The target was a rhodanese domain-containing protein from Agaricomycetes.

Target sequence: MSPQPLFRYITSKELAELIKSGKEPRKDYVVIDVRDEDFAGGNIVNCLPSPSKTFEDTLDSLLKDTKDVPKVIFHCALSQQRGPWAALRYARRRKADAEVTTGTDAAKAEPQEGKQEIFVLEGGFTKFQQDFKDDPQLVEKWDKEIWEEETWEEEEQDRDEEVWALDD

Starting minibinder sequence: QFFFFFIYMTADEIKEFFKKEFKKRGIKTKKEALEFYFQFSRKVRDQIFENFDEGDKKIPDHFDKFEELYKEIKKKFR

Co-folded model of the target and the binder:
């Protein structure tokens, strides 16, 4: 068990409230979207795309560009794997930088200096668009065909595939 | 621990494990299956994150396998 969590979860509702709170995107908070080809179909407004497949190559720049942002929110499509991995990598690098710069006294630093809250959006964009797809202050470029195409395809193929539900 | 070894499993082995767990636990609805999936995959992820270096190619493969499992749960449950 890790002695302290490097990130926390934030819900779709909590993030929506933050976005609508009058806080400035990229300055008071930043939403980092690590989706790859699955970015198509819409995104959270003002998100910073940082695709997971190239995340390690761009991490140094991301750390530099977001150094003074107090709330950093990572997500992918589901926030089960790629989002939490990116958040963990970012948090470990931020912690290591703070230890080098200020040693172990980072907790005594001024509230804005080197102190970031790092979050993962629970449910990812999948949950967020389910909740907020009709709100242009929260979701942009939402594409009905992408989100409904999966349902249509599922109905056509169900006869050819094994069903997991219990028969008895 | 036990969850760490999922990084070595094939996609088919992971799917078979979840099918067995759904039956063992009496999971009968898509909602129940997805709740179990989310809780279980977090435990697997956390143990893998504790034990693997960021450069290991097994990490992206693991992500792909669990995303495919999610899609199959959504598709194959009624």
């Amino acid at each position: 068990m890790s002695p302290q969590p490097l990130f926390r979860y934030i819900t779709s509702k909590e993030l929506a409230e933050l976005i609508k709170s009058g806080k400035e995107p990229r300055k008071d908070y930043v939403v980092i979207d690590v989706r790859d080809e699955d970015f198509a179909g819409g995104n959270i407004v003002n998100c910073l795309p940082s695709p997971s497949k190239t995340f390690e190559d761009t991490l140094d720049s991301l750390l530099k560009d977001t150094k003074d942002v107090p709330k950093v929110i990572f997500h992918c499509a589901l926030s089960q794997q790629r989002g939490p991995w990116a958040a963990l990598r970012y948090a470990r690098r931020r912690k290591a930088d703070a230890e080098v710069t200020t040693g172990t006294d980072a907790a005594k630093a001024e509230p804005q200096e080197g102190k970031q809250e790092i979050f993962v959006l629970e449910g990812g964009f999948t949950k967020f668009q389910q909740d907020f797809k009709d709100d242009p202050q929260l979701v942009e470029k939402w594409d009905k065909e992408i989100w409904e195409e999966e349902t249509w395809e599922e109905e056509e193929q169900d006869r050819d595939e094994e069903v997991w539900a219990l028969d008895d | 621990q036990f969850f760490f070894f999922f990084i070595y499993m094939t996609a088919d082995e992971i799917k078979e494990f979840f099918k067995k767990e759904f039956k063992k636990r009496g999971i009968k609805t898509k909602k129940e299956a997805l709740e179990f999936y989310f809780q279980f995959s977090r435990k697997v992820r956390d143990q893998i994150f504790e034990n693997f270096d960021e450069g290991d190619k097994k990490i992206p493969d693991h992500f792909d396998k669990f995303e495919e499992l999610y899609k199959e749960i959504k598709k194959k449950f009624r």

All structures and outcomes described here were predicted by computation, and none was measured experimentally.

In the first round, the starting design served as parent for F38->K/E54->D/K75->R, and of the two, the parent was predicted to bind far better. Binder F38 had rested against target Q80, while binder E54 had lain against target W85 and formed a salt bridge with target R89. The variant could not be placed reliably, so its contacts were unknown. Aspartate keeps the charge but shortens the reach, and lysine replaces a ring with a charged chain; either may have mattered.

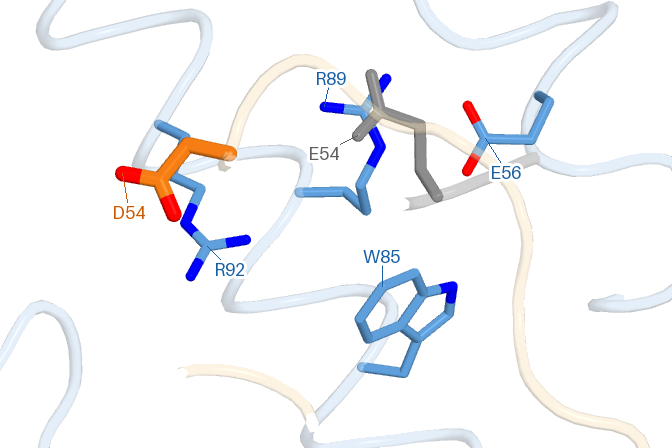
E54->D overlaid on the parent's pose near target W85 and R89, with the old side chain in gray, the new in orange and target residues in blue. Only one of the repeated predictions is pictured each time, with dashes for its possible hydrogen bonds; the discussion ignores those that don't recur across predictions.

With R45->E/E54->A/I73->D, the binder appeared in the model to bind much less tightly, and no dependable complex emerged. Binder R45 had hydrogen-bonded to target Y9 and the Q80 backbone, and binder I73 had packed against target W164. The mutations reversed the first residue's charge, made the second acidic in an already acidic region, and removed the group that paired with target R89. Their separate costs could not be resolved.

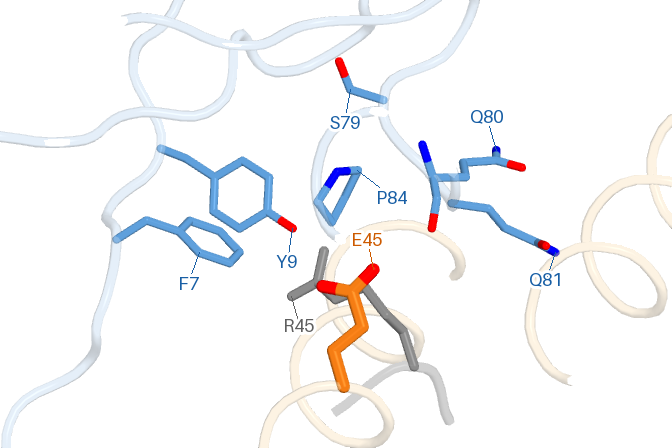
R45->E beside target Y9, Q80, Q81 and P84.

In silico, F38->Y/H62->S/K76->D lowered affinity, again leaving the binding geometry uncertain. In the parent, binder H62 hydrogen-bonded to target Q81, and binder K76 held target W164 through both packing and a backbone hydrogen bond. Serine may have been too short to replace the histidine, and aspartate was plausibly unwelcome near the target's acidic C-terminal region.

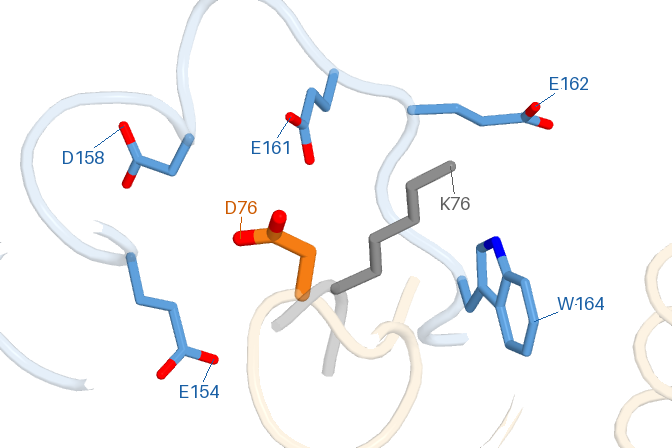
K76->D overlaid on the parent's pose near target E161, E162 and W164.

The E50->F/K74->E/F77->Y variant was assessed next, and its predicted binding was on par with the parent's. Binder Y77 packed against target W164 and A165 just as phenylalanine had, suggesting room for a hydroxyl. Binder F50 picked up a contact with target S2, while position 74 gave up only a glancing approach to target E150. The parent was retained.

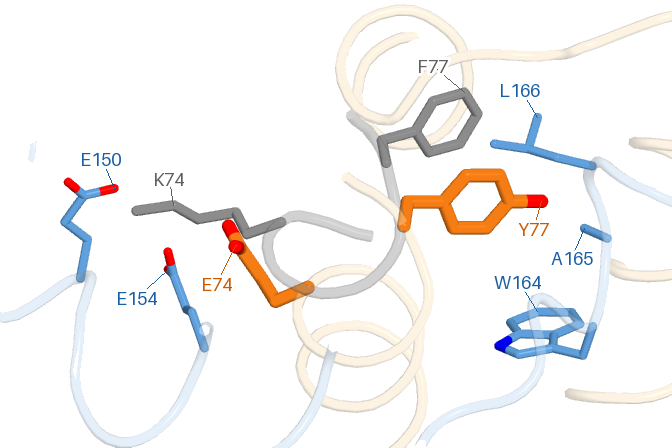
F77->Y and K74->E with target E150, E154, W164 and A165.

When the binder took on K30->R/P60->H/K75->R, the predicted result was a large improvement in binding, and this variant became the parent. Binder R30 formed a salt bridge with target E154, which the lysine had scarcely reached. Binder H60 packed against target S52 and hydrogen-bonded to target E56, where proline had made no lasting contact, and binder R75 newly met target Q157. As the pose shifted, binder K74 also paired with target E154. Arginine's broad, charged tip suits an acidic surface, and replacing proline may have steadied the fourth helix, but no mutation could be credited alone.

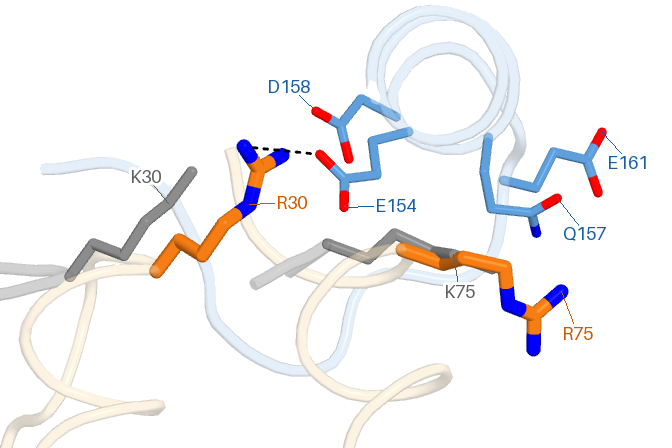
K75->R and K30->R with target E154, Q157, D158 and E161.

Judged against this parent, D12->K/S41->A/E72->S conferred essentially no change in predicted binding and was not kept. Binder S72 replaced packing on target W164 with hydrogen bonds to that residue and target D160. Binder A41 lost the backbone hydrogen bond to target Q81, and position 12 remained out of contact. In the altered pose, binder R75 paired with target D160 while the salt bridges to target E154 disappeared, so gains and losses may have cancelled.

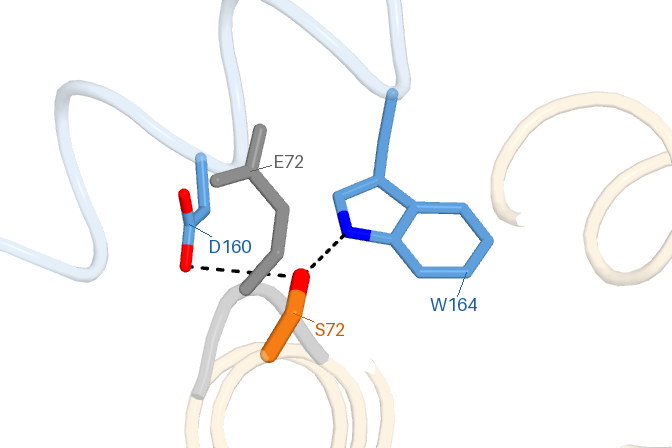
E72->S beside target D160 and W164.

Between the I27->L/R45->K/D64->N/K76->P variant and the parent, the better predicted binder was the parent by a wide margin. The variant found no trustworthy pose. Binder I27 and D64 had contributed little direct contact, whereas binder K76 had packed against target E162 and W164. Proline lacks a backbone amide hydrogen and could have distorted the end of the fourth helix. Lysine might also have failed to reproduce the hydrogen bonds of binder R45, although their importance was not isolated.

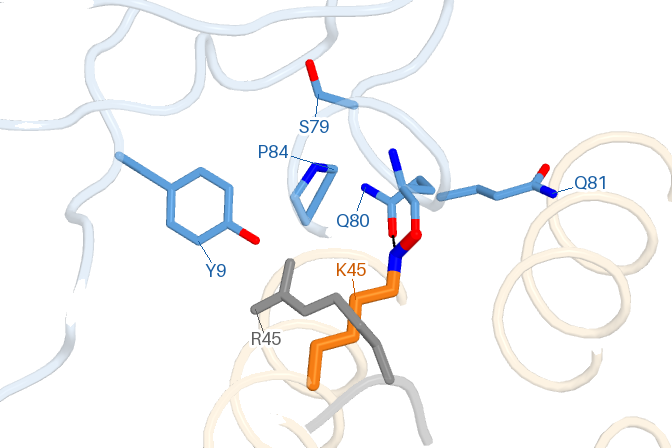
R45->K near target Y9, Q80, Q81 and P84.

Carrying D64->G/K74->E/R75->Q, the binder appeared computationally to hold the target far less tightly. Binder K74 had formed salt bridges with target E150 and E154, and binder R75 had touched target Q157; neither replacement kept a steady contact. K74->E had been tolerated in the fourth round, but the lysine had then lacked these pairings. Glycine may also have loosened the helix, consistent with binder I59 losing target W85 and binder H60 losing its hydrogen bond to target E56.

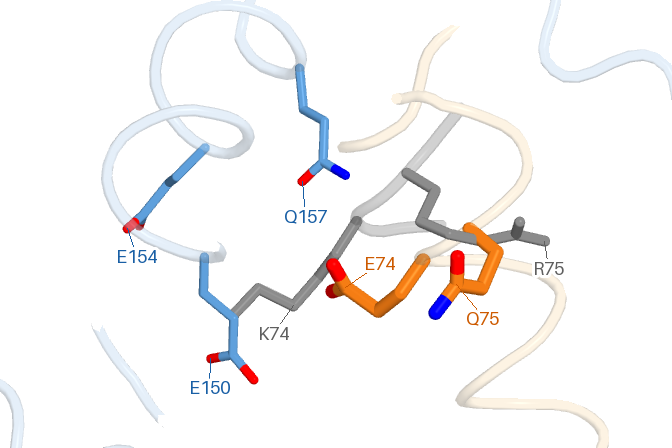
K74->E and R75->Q with target E150, E154 and Q157.

In the simulation, E16->K/R45->G/D46->Q/E72->S raised affinity, and the variant was carried forward. Binder G45 only grazed target Q81, abandoning the arginine's hydrogen bonds, but the pose adjusted: binder R42 engaged target Y9 and E122, and binder S41 hydrogen-bonded to target Q80. R45 was therefore dispensable here, and glycine may have allowed a repositioning that the long glutamate and lysine chains did not. Binder S72 still packed against target W164, while K16 and Q46 made no steady contact. Removing three acidic side chains may also have reduced repulsion from the negatively charged target.

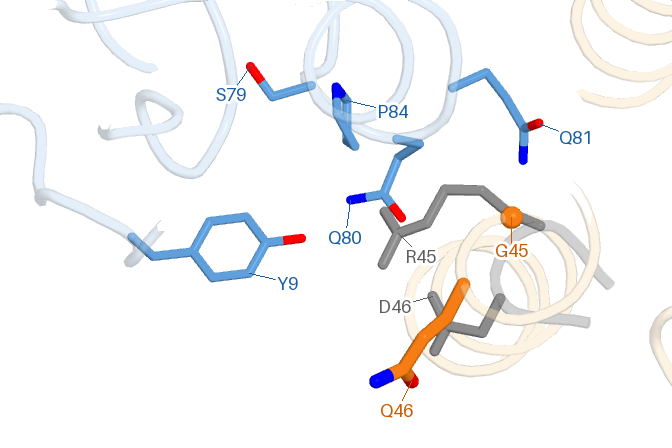
R45->G and D46->Q near target Y9, Q80, Q81 and P84.

For K16->R/F18->W/R42->Y, modelled binding was weaker than that of the new parent. Binder positions 16 and 18 stayed clear of the target, pointing to position 42 as the likeliest cause. Tyrosine there still packed against target Y9 and made a backbone hydrogen bond with target Q80, but it lost the hydrogen bond to Y9 and, being uncharged, the salt bridge to target E122. An effect of the larger W18 on the binder's fold could not be excluded.

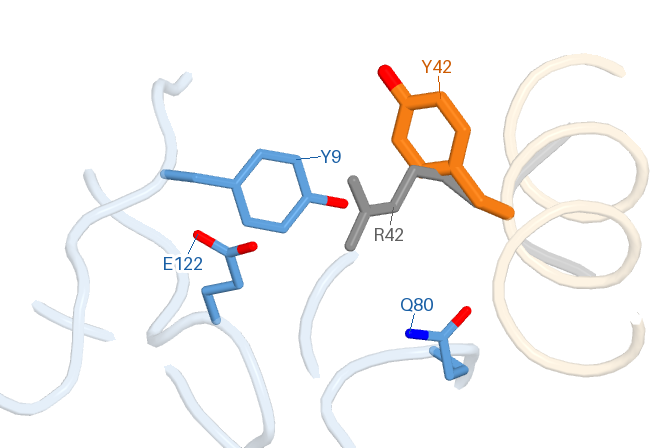
R42->Y among target Y9, Q80 and E122.

Introducing F38->W/F49->H/F63->M/R75->A led to a predicted loss of binding. Binder W38 kept target Q80 but exchanged target L78 for E122. Binder H49 retained target W85 and hydrogen-bonded to target Q81, yet no longer packed against target P84. Binder M63 preserved the phenylalanine's partners, target Q81, R82 and W85, while A75 removed a positive charge near several target carboxylates. Poorer nonpolar packing and weaker electrostatic attraction were both plausible causes.

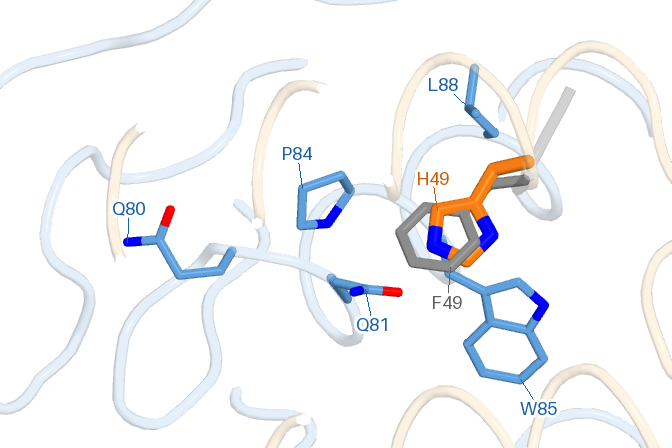
F49->H near target Q81, P84, W85 and L88.

Relative to the parent, F22->I/F49->N/K76->R conferred diminished binding in the prediction. Binder I22 still met target W164, but binder R76 only skimmed it, suggesting that charge alone did not substitute for the lysine's packing. Binder N49 kept the backbone hydrogen bond to target R92 and touched target L88, but lost target Q81, P84 and W85. As with histidine, a polar residue seemed a poor replacement for phenylalanine on this patch.

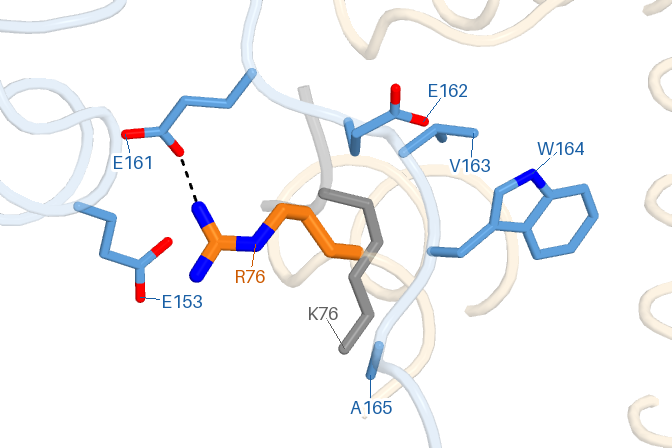
K76->R alongside target E162, V163, W164 and A165.

Of the E50->L/F66->H/R75->Y variant and the parent, the parent was expected to bind far more strongly. The local contacts offered little explanation: binder L50 added packing on target L88, H66 stayed against target Q81, and Y75 gained contacts with target E149 and E153. However, position 75 lost its charge, and the shifted pose separated binder I59 from target W85 and broke the hydrogen bond between binder S41 and target Q80. These changes may have outweighed the additions.

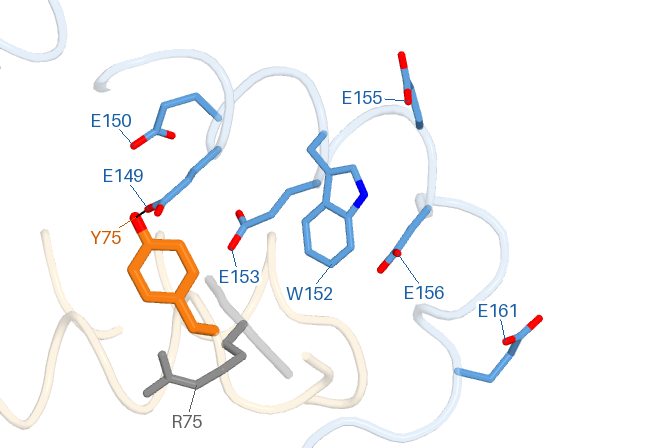
R75->Y near target E149, E153 and E155.

With D12->K/L34->I/F38->L, the binder appeared in the model to bind more tightly, and the variant became the parent. Binder L38 packed against target L78 and Q80 as phenylalanine had, while K12 and I34 made no steady contact. The pose moved, bringing binder R42 onto target Q80 and binder K15 onto target V163, although binder F49 left target P84 and binder F77 left target W164. A compact nonpolar side chain at position 38 may have eased this movement, but the accompanying mutations, including a charge reversal, could have contributed.

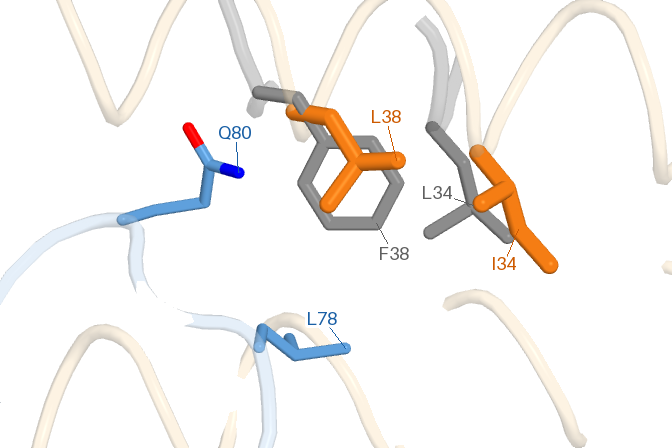
F38->L and L34->I near target L78 and Q80.

In silico, L38->H/D56->G/F66->R/R78->Y sharply lowered affinity and yielded no credible arrangement of the complex. In the parent, binder L38 had packed against target L78 and Q80, binder F66 against target Q81, and binder R78 against target W152. Binder D56 had lain close to the like-charged target E56 but also formed a salt bridge with target R89. Any relief of that repulsion was presumably outweighed by lost pairing, disturbed packing or a less stable helix.

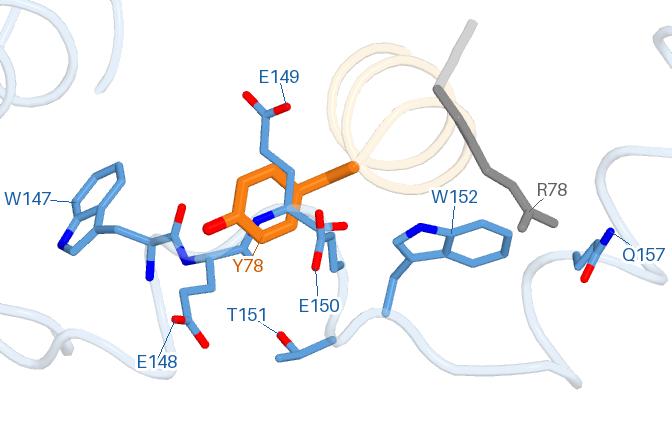
R78->Y overlaid on the parent's pose near target E150, W152 and Q157.

The best design was thus that of round fourteen, which combined the mutations of rounds five, nine and fourteen. It had a confidently modelled interface and was predicted to bind far better than the starting design.

Final sequence: QFFFFFIYMTAKEIKKFFKKEFKKRGIKTRKEAIEFYLQFSRKVGQQIFENFDEGDKKIHDHFDKFEELYKSIKRKFR

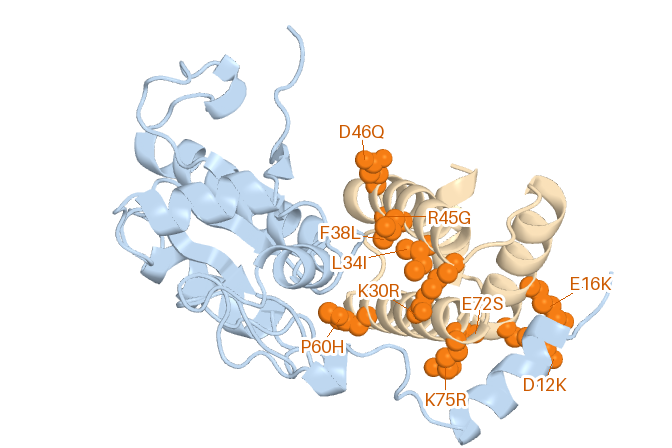
The final complex, with the target in pale blue, the binder in pale orange and side chains differing from the start as orange spheres.

Overall, the predictions favored nonpolar packing at two main sites. Around target L78 to W85, binder L38, F49, I59, F63, F66 and Y70 supplied aliphatic and aromatic surfaces. Target W164 was held by binder F22, L69 and I73 and the long chains of K19 and K76. Polar contacts bordered these sites: binder R42 engaged target Q80 and E122, binder H60 and H62 hydrogen-bonded to target E56 and Q81 respectively, and binder D56 paired with target R89. Toward the acidic C-terminal region, the favored design offered R75 to target E156 and D160, with a small, neutral S72 nearby, and it carried glycine at position 45.

The predictions disfavored variants with polar or larger residues at binder position 38, polar residues at 49 or 66, loss of positive charge at 42 or 75, or replacement of K76. Glycine in the fourth helix and added acidic residues near target W164 also accompanied losses. Because every round combined several mutations, these preferences remained inferences about individual positions.